# Designing a Minibinder Against a YbjN Domain-Containing Protein

The target is a YbjN domain-containing protein from the Terrabacteria group.

Target sequence: MCPISAPESKRLAIAEFITRANYGMMIGNFELDFSDGEIRYKTGIDVEGDKLTSALINHLVYANLTMMDEYLPGIRAVIENNVFPQDAIAQIEQ

Starting binder sequence: MSDDSDLVVKRVEYYPEKADGERSYIFKITTNRSRIIVEIIFNINGSSPGSVTVSIINLPFGLSEEARQIILREILEKLAKLES

Modelled complex:
């Protein structure tokens, strides 16, 4: 198993990074598990008895693939290259 | 990352799991560079889904749009079969 995870020393920096990234997102958000450093991107929808269509599933999965891929370089910069979260976000969101 | 066009999907495997009140599917997508894990959870209320959550746990670098569409198509096709 090779999930992205933040070492303990980087969890607060990653928390700042994902908080900055999540602000303004229309669909989904990044999550950080502080107990083990796992980072994931989650999308979801509550249909409440309405029909769950393939178009809805398509959008949820596509957003997941796109957002995780777009922000992963910033996550790695914070963890692996000691880049400050503000700078990593600026590199991604220019 | 400049080599995004080199990422090729080789195999898509899926593992249905059931628990009380939910059905989940773990998709393991093997590429020429890495393995992607996508978890899709349906929270069931009676006979219909109440909500659905998608989580991506391991994503390769530089996923091209073509690769994204291949992955998406494979997932949707497998889900249509399993949920039909």
């Amino acid at each position: 198993m090779c999930p992205i995870s933040a070492p303990e020393s980087k969890r607060l920096a990653i928390a700042e990074f994902i908080t900055r990234a999540n602000y303004g997102m229309m669909i989904g958000n990044f999550e950080l598990d502080f107990s083990d450093g796992e980072i994931r991107y989650k999308t979801g929808i509550d249909v409440e008895g309405d029909k769950l269509t393939s178009a809805l599933i398509n959008h949820l999965v596509y957003a997941n693939l796109t957002m995780m891929d777009e922000y992963l370089p910033g996550i790695r910069a914070v963890i692996e290259n000691n880049v400050f979260p503000q700078d990593a976000i600026a590199q991604i969101e220019q | 990352m400049s080599d995004d066009s080199d990422l090729v999907v080789k195999r898509v495997e899926y593992y249905p799991e059931k628990a009380d009140g939910e059905r989940s599917y773990i998709f393991k997508i093997t590429t020429n560079r890495s393995r992607i894990i996508v978890e899709i959870i349906f929270n069931i209320n009676g006979s219909s889904p109440g909500s659905v959550t998608v989580s991506i746990i391991n994503l390769p670098f530089g996923l091209s749009e073509e690769a994204r569409q291949i992955i998406l198509r494979e997932i949707l096709e497998k889900l249509a079969k399993l949920e039909s």

Every statement about structure or binding below comes from computational prediction, not from measurement.

1. The first trial made a single mutation in strand 4 of the binder, Ser55→Thr, which was expected to leave binding about as it was. Neither the starting design nor the variant had a predicted pose reliable enough for its contacts to be read. The mutation was a mild one, since threonine keeps serine's hydroxyl and adds one methyl group, but without a trustworthy pose the contacts could not explain the result. The starting design remained the current lead.

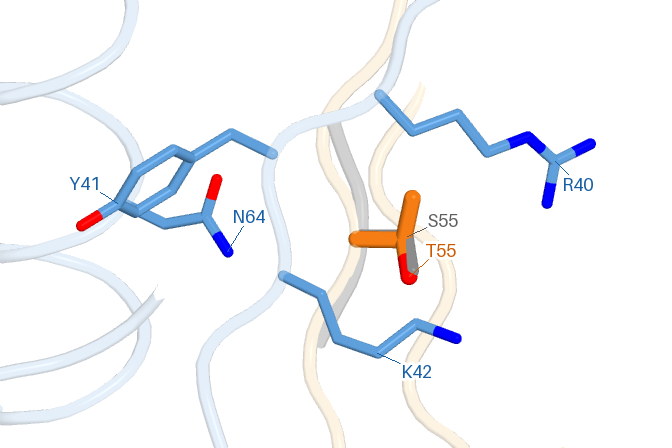
Close-up of binder mutation Ser55→Thr, with the old side chain in gray, the new one in orange, and target residues Arg40, Tyr41, Lys42 and Asn64 in blue. The close-ups each come from a single predicted structure, whose polar contacts are dashed; the description keeps to bonds found in a majority of the models.

2. The second trial combined Gly50→Leu in strand 4 with Leu72→Ile in helix 1. The Gly50→Leu/Leu72→Ile variant was predicted to bind the target more avidly than the current lead, and it became the new lead. The old contacts could not be read. In the new model, the backbone of binder Leu50 hydrogen-bonded with the backbone of target Val47, while Ile72 lay against target Asn58, Val61, Tyr62 and Leu65. An aliphatic side chain probably suits that largely hydrophobic patch, though the trial did not show which mutation mattered more.

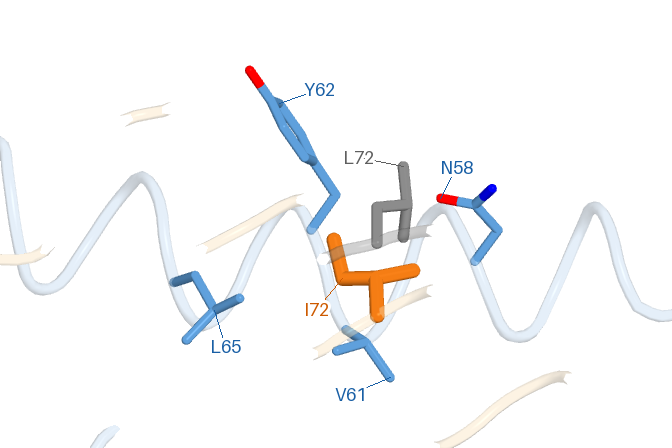
Close-up of binder mutation Leu72→Ile, with target residues Asn58, Val61, Tyr62 and Leu65.

3. Next came Leu59→Gln, in the loop between strand 4 and helix 1. The substitution was predicted to enhance affinity for the target, and it was carried forward. Leu59 had rested against target Met68. The side chain of Gln59 hydrogen-bonded to the backbone of target Leu65 and made contact with both Leu65 and Met68. Elsewhere, binder Leu50 gained contact with target Glu48, and binder Arg68 with target Thr66. A plausible reason for the gain is that glutamine could add a polar interaction without giving up contact with Met68.

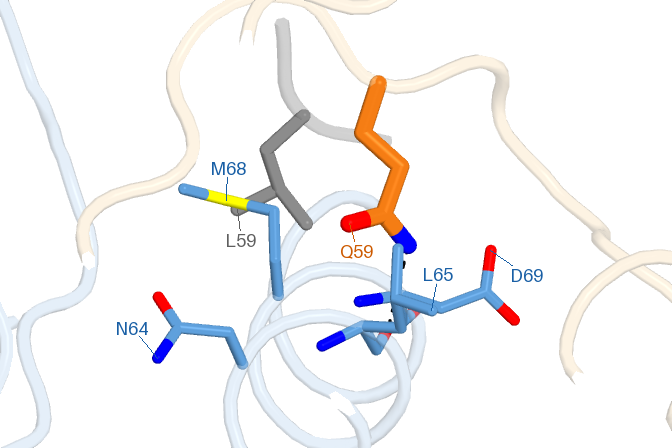
Close-up of binder mutation Leu59→Gln, with the old binder laid onto the new pose and target residues Asn64, Leu65, Met68 and Asp69.

4. Leu50→Gly/Ser51→Leu, two neighboring mutations in strand 4, gave a predicted regression from the current lead and were not kept. Leu50 had paired through its backbone with target Val47 and Glu48 and had also touched Glu48 with its side chain. Gly50 kept only the pairing with Val47. At the next position, Ser51 had grazed target Ile45, Asp46 and Val47, and the larger Leu51 did no more than graze Ile45 and Asp46. Binder Val54 gained contact with target Asn64. Glycine's lack of a side chain may have contributed to the loss, but the two mutations were not tested apart.

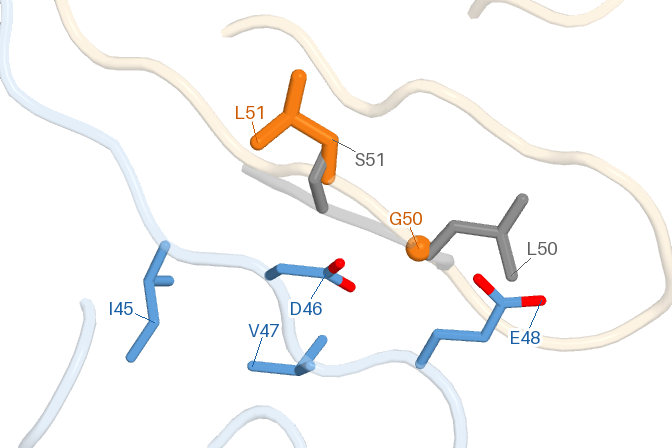
Close-up of binder mutations Leu50→Gly and Ser51→Leu, with target residues Ile45, Asp46, Val47 and Glu48.

5. Two helix 1 positions changed together in Glu65→Lys/Leu79→Asn, a pair expected to weaken binding severely. The current lead stayed in place. In it, Glu65 hydrogen-bonded to target Tyr62 and lay against it, while Leu79 covered target Ile57. The variant gave no dependable pose, so its replacement contacts are unknown. One likely factor is that polar asparagine was a poor partner for Ile57; the reversal of charge at position 65 may also have mattered, and the trial could not separate them.

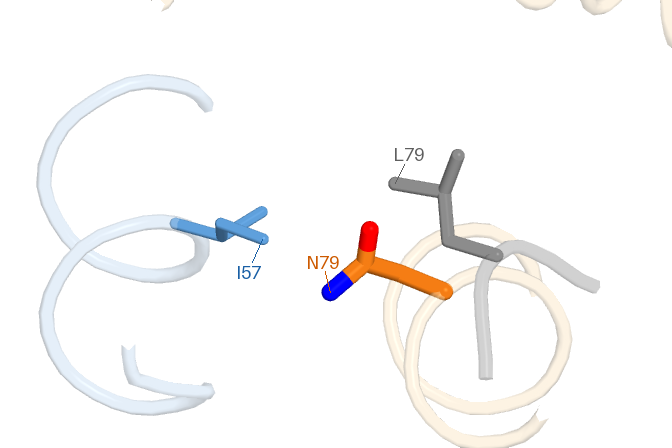
Close-up of binder mutation Leu79→Asn, with target residue Ile57.

6. The sixth trial paired Val52→Leu in strand 4 with Ile71→Glu in helix 1. This variant was predicted to bind the target far less avidly than the current lead, and it was set aside. Val52 had paired with the backbone of target Ile45 and nestled against target Leu52 and Leu60; Ile71 had touched target Leu65. Neither new residue could be placed with confidence. Putting a negative charge where Ile71 met a leucine probably did harm, although the share due to Leu52 in the binder remains unknown.

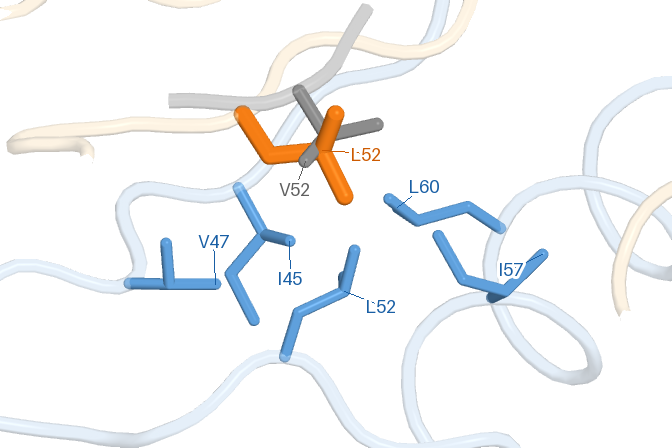
Close-up of binder mutation Val52→Leu, with target residues Ile45, Val47, Leu52, Ile57 and Leu60.

7. The Leu50→His/Val54→Trp double substitution, both in strand 4, was predicted to reduce affinity for the target greatly, and the lead did not change. Leu50 had supplied backbone pairing with target Val47 and Glu48 and side-chain contact with Glu48. Val54 had paired with the backbone of target Thr43, made a backbone hydrogen bond to Asn64, and fitted against Leu60 and Val61. No reliable pose survived. Tryptophan is much larger than valine and may have been too bulky for this site, but histidine's part in the result cannot be excluded.

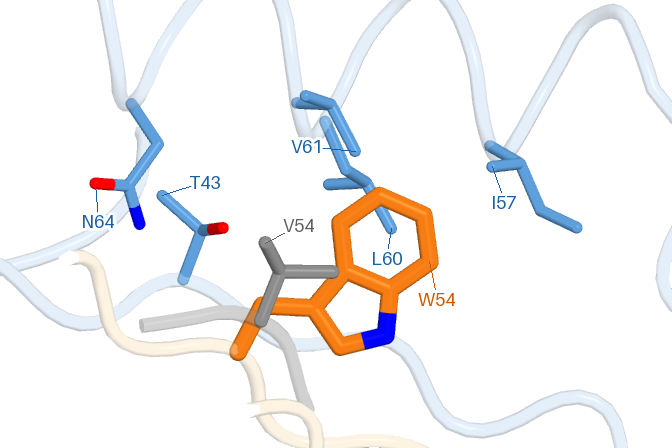
Close-up of binder mutation Val54→Trp, with target residues Thr43, Ile57, Leu60, Val61 and Asn64.

8. Ser51→Ala in strand 4 was tried with Ile72→Phe in helix 1: against the current lead, a large predicted regression. The pair was dropped. Ser51 had made only glancing contact with target Ile45, Asp46 and Val47, whereas Ile72 had sat firmly against target Asn58, Val61, Tyr62 and Leu65. The variant's pose was too uncertain to show what replaced them. The bulky aromatic ring of phenylalanine may not have fitted where isoleucine did, an inference the paired design leaves open.

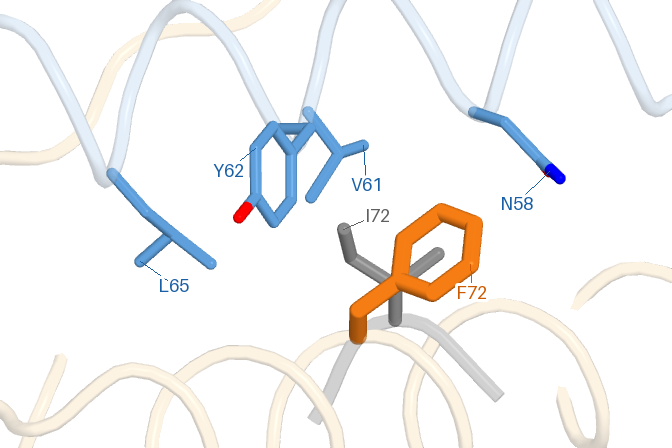
Close-up of binder mutation Ile72→Phe, with target residues Asn58, Val61, Tyr62 and Leu65.

9. Ile56→Thr, in strand 4, was joined with Asn58→Ala in the loop that follows. Together they were expected to improve binding greatly, and the variant became the new lead. Thr56 kept Ile56's backbone pairing with target Tyr41 and its backbone hydrogen bond to Asn64. It lost contact with Leu65 but added a side-chain hydrogen bond to Asn64. Asn58 had touched only target Pro3; Ala58 paired with the backbones of Ile4 and Ile39 and lay against Ile39 and Met68. Nearby, binder Ser55 gained a hydrogen bond to target Arg40 and contact with Lys42, binder Ile57 exchanged Glu38 for Pro3, and Gln59 lost Met68. Threonine's hydroxyl probably suited polar Asn64, but credit for the gain cannot be divided.

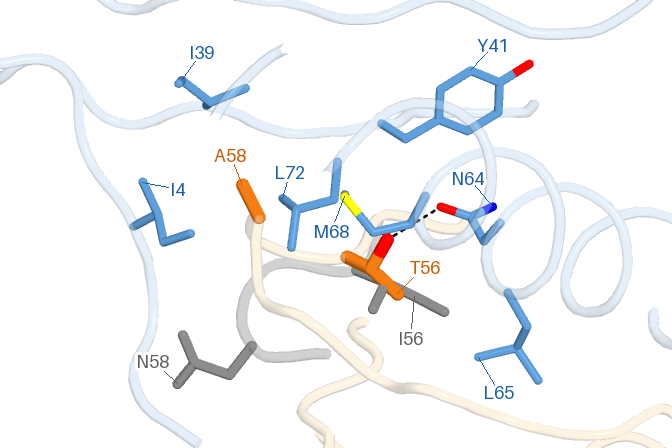
Close-up of binder mutations Ile56→Thr and Asn58→Ala, with target residues Ile4, Ile39, Tyr41, Asn64, Leu65, Met68 and Leu72.

10. The Glu39→Asp/Ile72→Tyr variant, altered in strand 3 and helix 1, was predicted to bind far less avidly than the current lead, which was retained. Asp39 preserved the salt bridge that Glu39 had made with target Arg40. Tyr72 still met target Asn58, Val61 and Tyr62 but lost Leu65. Binder Ile57 moved from Pro3 to Glu38, and binder Arg68 lost Tyr62. Tyrosine's size and polar hydroxyl may have suited the patch poorly, yet these modest changes in contact do not fully account for so large a fall.

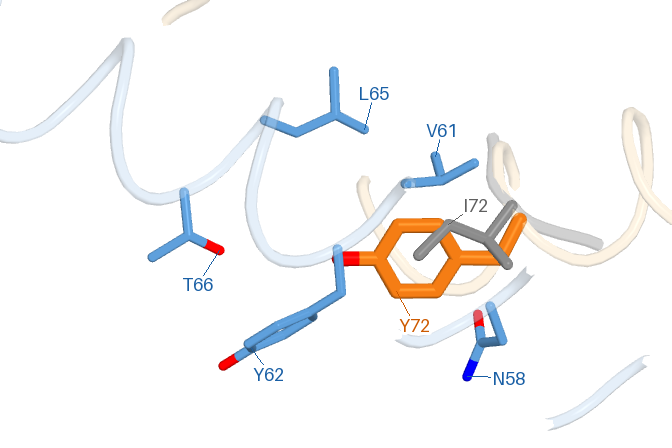
Close-up of binder mutation Ile72→Tyr, with target residues Asn58, Val61, Tyr62, Leu65 and Thr66.

11. Ala58→Asp tested the loop position alone. The substitution was predicted to reduce affinity for the target greatly and was rejected. Ala58's backbone pairing with target Ile4 and Ile39 disappeared, as did its contacts with Ile39 and Met68; Asp58 merely brushed Met1 and Cys2. Binder Ser55 lost Arg40 and Lys42, and binder Pro60 lost Met1, while Val54 gained Asn64. A charged side chain was probably ill suited to the hydrophobic surroundings that small, nonpolar alanine had occupied. Here the loss belonged to one mutation.

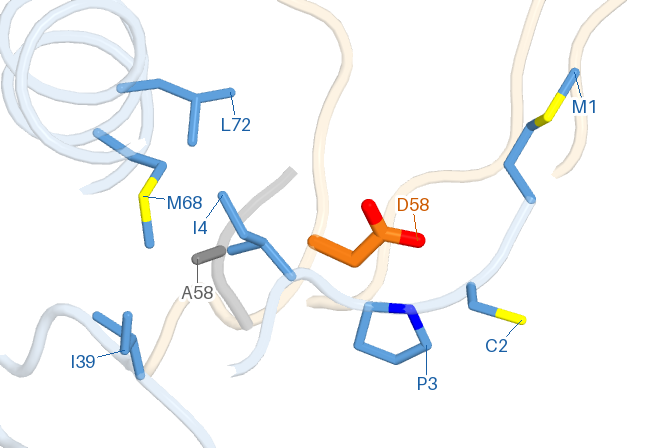
Close-up of binder mutation Ala58→Asp, with target residues Met1, Cys2, Pro3, Ile4, Ile39, Met68 and Leu72.

12. Ser55→Glu in strand 4 and Leu79→Val in helix 1 were then combined: against the current lead, essentially no predicted change. The lead stood. Ser55 had hydrogen-bonded to target Arg40 and touched Lys42; Glu55 formed salt bridges with both. Val79 only skimmed target Ile57, which Leu79 had covered more fully. Binder Val54 gained Asn64 and Leu76 gained Asn58, while Ile57 lost Pro3 and Arg68 lost Tyr62. Glutamate's charge matched the two basic residues, but any benefit may have been offset by losses elsewhere.

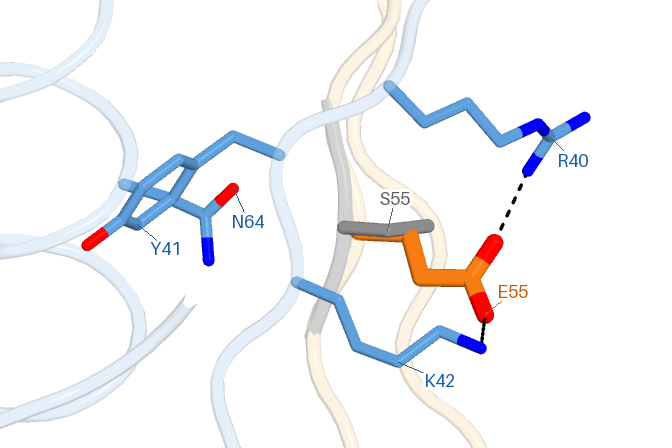
Close-up of binder mutation Ser55→Glu, with target residues Arg40, Tyr41, Lys42 and Asn64.

13. Three mutations made up the next variant: Ser48→Glu in strand 4, and Glu83→Ile and Ser84→Gln in the C-terminal loop. The set was expected to improve binding, and it was carried forward. Positions 48 and 84 had no lasting target contact before or after. Glu83 had none either, but Ile83 settled against target Thr53. Binder Val52 lost contact with target Leu52. The added hydrophobic contact from Ile83 is one possible source of the gain, though the three changes were never separated.

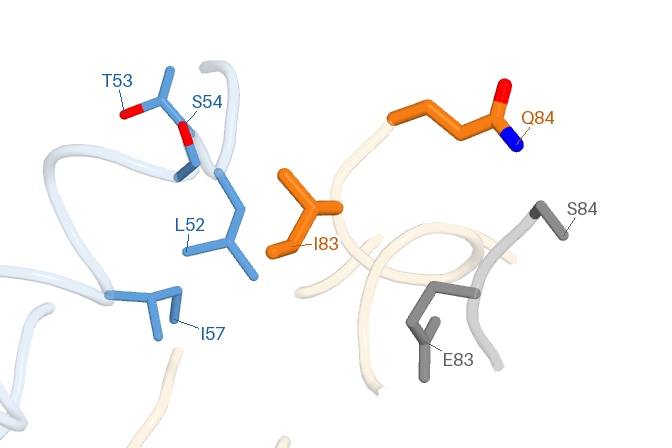
Close-up of binder mutations Glu83→Ile and Ser84→Gln, with the old binder laid onto the new pose and target residues Leu52, Thr53, Ser54 and Ile57.

14. The Val38→Leu/Leu76→Val variant, changed in strand 3 and helix 1, was predicted to bind about as well as the current lead, so the lead was kept. Val38 had been at the fringe of target Leu65, and Leu38 reached only the fringes of Val61 and Leu65. Val76 retained Leu76's contacts with target Ser54 and Ile57. Binder Ile75 gained Val61. Both mutations exchanged one aliphatic side chain for another, which probably explains why so little changed.

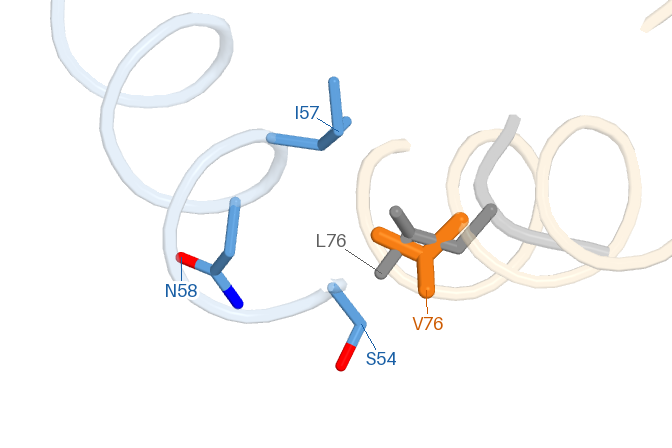
Close-up of binder mutation Leu76→Val, with target residues Ser54, Ile57 and Asn58.

15. Pro49→Val, a single mutation in strand 4, was predicted to enhance affinity for the target and gave the new lead. Pro49 had lain against target Leu52; Val49 kept that contact and added Val47. Around it, the side chain of binder Glu48 hydrogen-bonded to the backbone of target Gly49, and binder Val52 made contact with target Leu52 and Leu60. The likely reason is that valine offered a hydrophobic side chain that could meet both Val47 and Leu52.

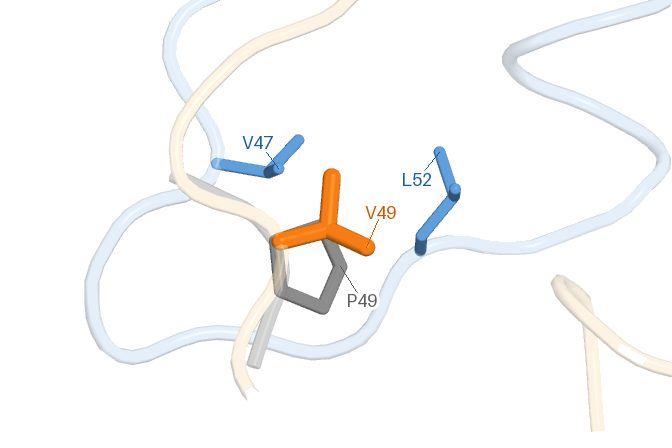
Close-up of binder mutation Pro49→Val, with target residues Val47 and Leu52.

16. Leu76→Asn, in helix 1, was examined on its own: against the current lead, a predicted regression, and the mutation was not kept. Leu76 had covered target Ser54 and Ile57. Asn76 hydrogen-bonded to the backbone of Ser54 and to Asn58 and still touched Ser54, but it lost Ile57. Binder Val54 also lost Asn64, and Ile72 lost Leu65. The new hydrogen bonds apparently did not compensate for the lost hydrophobic contact.

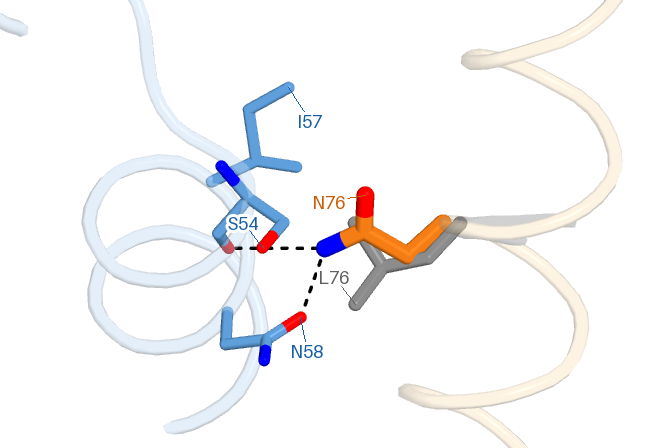
Close-up of binder mutation Leu76→Asn, with target residues Ser54, Ile57 and Asn58.

The best design overall was therefore the Pro49→Val variant from trial 15, which also carried the mutations kept from trials 2, 3, 9 and 13. It was predicted to bind far better than the starting design, with a confidently modelled interface.

Final binder sequence: MSDDSDLVVKRVEYYPEKADGERSYIFKITTNRSRIIVEIIFNINGSEVLSVTVSTIAQPFGLSEEARQIIIREILEKLAKLIQ

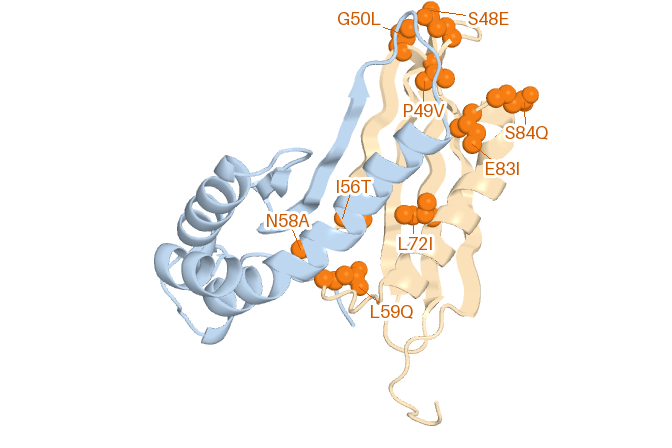
The whole final complex, with the target in pale blue, the binder in pale orange, and side chains that differ from the start as orange spheres.

What the predictions favor is a binder that pairs one strand with the target's strand from Tyr41 to Val47 and lays a helix over its hydrophobic surface. In binder strand 4, positions 49, 50, 52 and 54 carried aliphatic residues in the best design. Glycine or histidine at 50, leucine at 52 and tryptophan at 54 all appeared in losing pairs, so caution is warranted there, not a firm rule. Position 55 faces target Arg40 and Lys42 and accepted serine or glutamate. Threonine at 56 can hydrogen-bond to Asn64.

Position 58 gives the clearest loop lesson: small, nonpolar alanine was favored, and aspartate alone was very costly. Gln59 helped when introduced, but its contacts did not persist in the final model, so its lasting value is uncertain.

On the helix, Ile71, Ile72 and Leu76 meet hydrophobic target residues. At 76, valine served as well as leucine in a paired trial, while asparagine alone did worse. Phenylalanine and tyrosine at 72 both accompanied large losses, each alongside another mutation. Glu65 is worth keeping for its hydrogen bond to Tyr62, and Glu39 for its salt bridge with Arg40. The general advice is to match aliphatic side chains to the target's hydrophobic patch, reserve polar or acidic ones for Asn64, Arg40 and Lys42, and be wary of placing charge or extra bulk where a small or aliphatic residue already fits.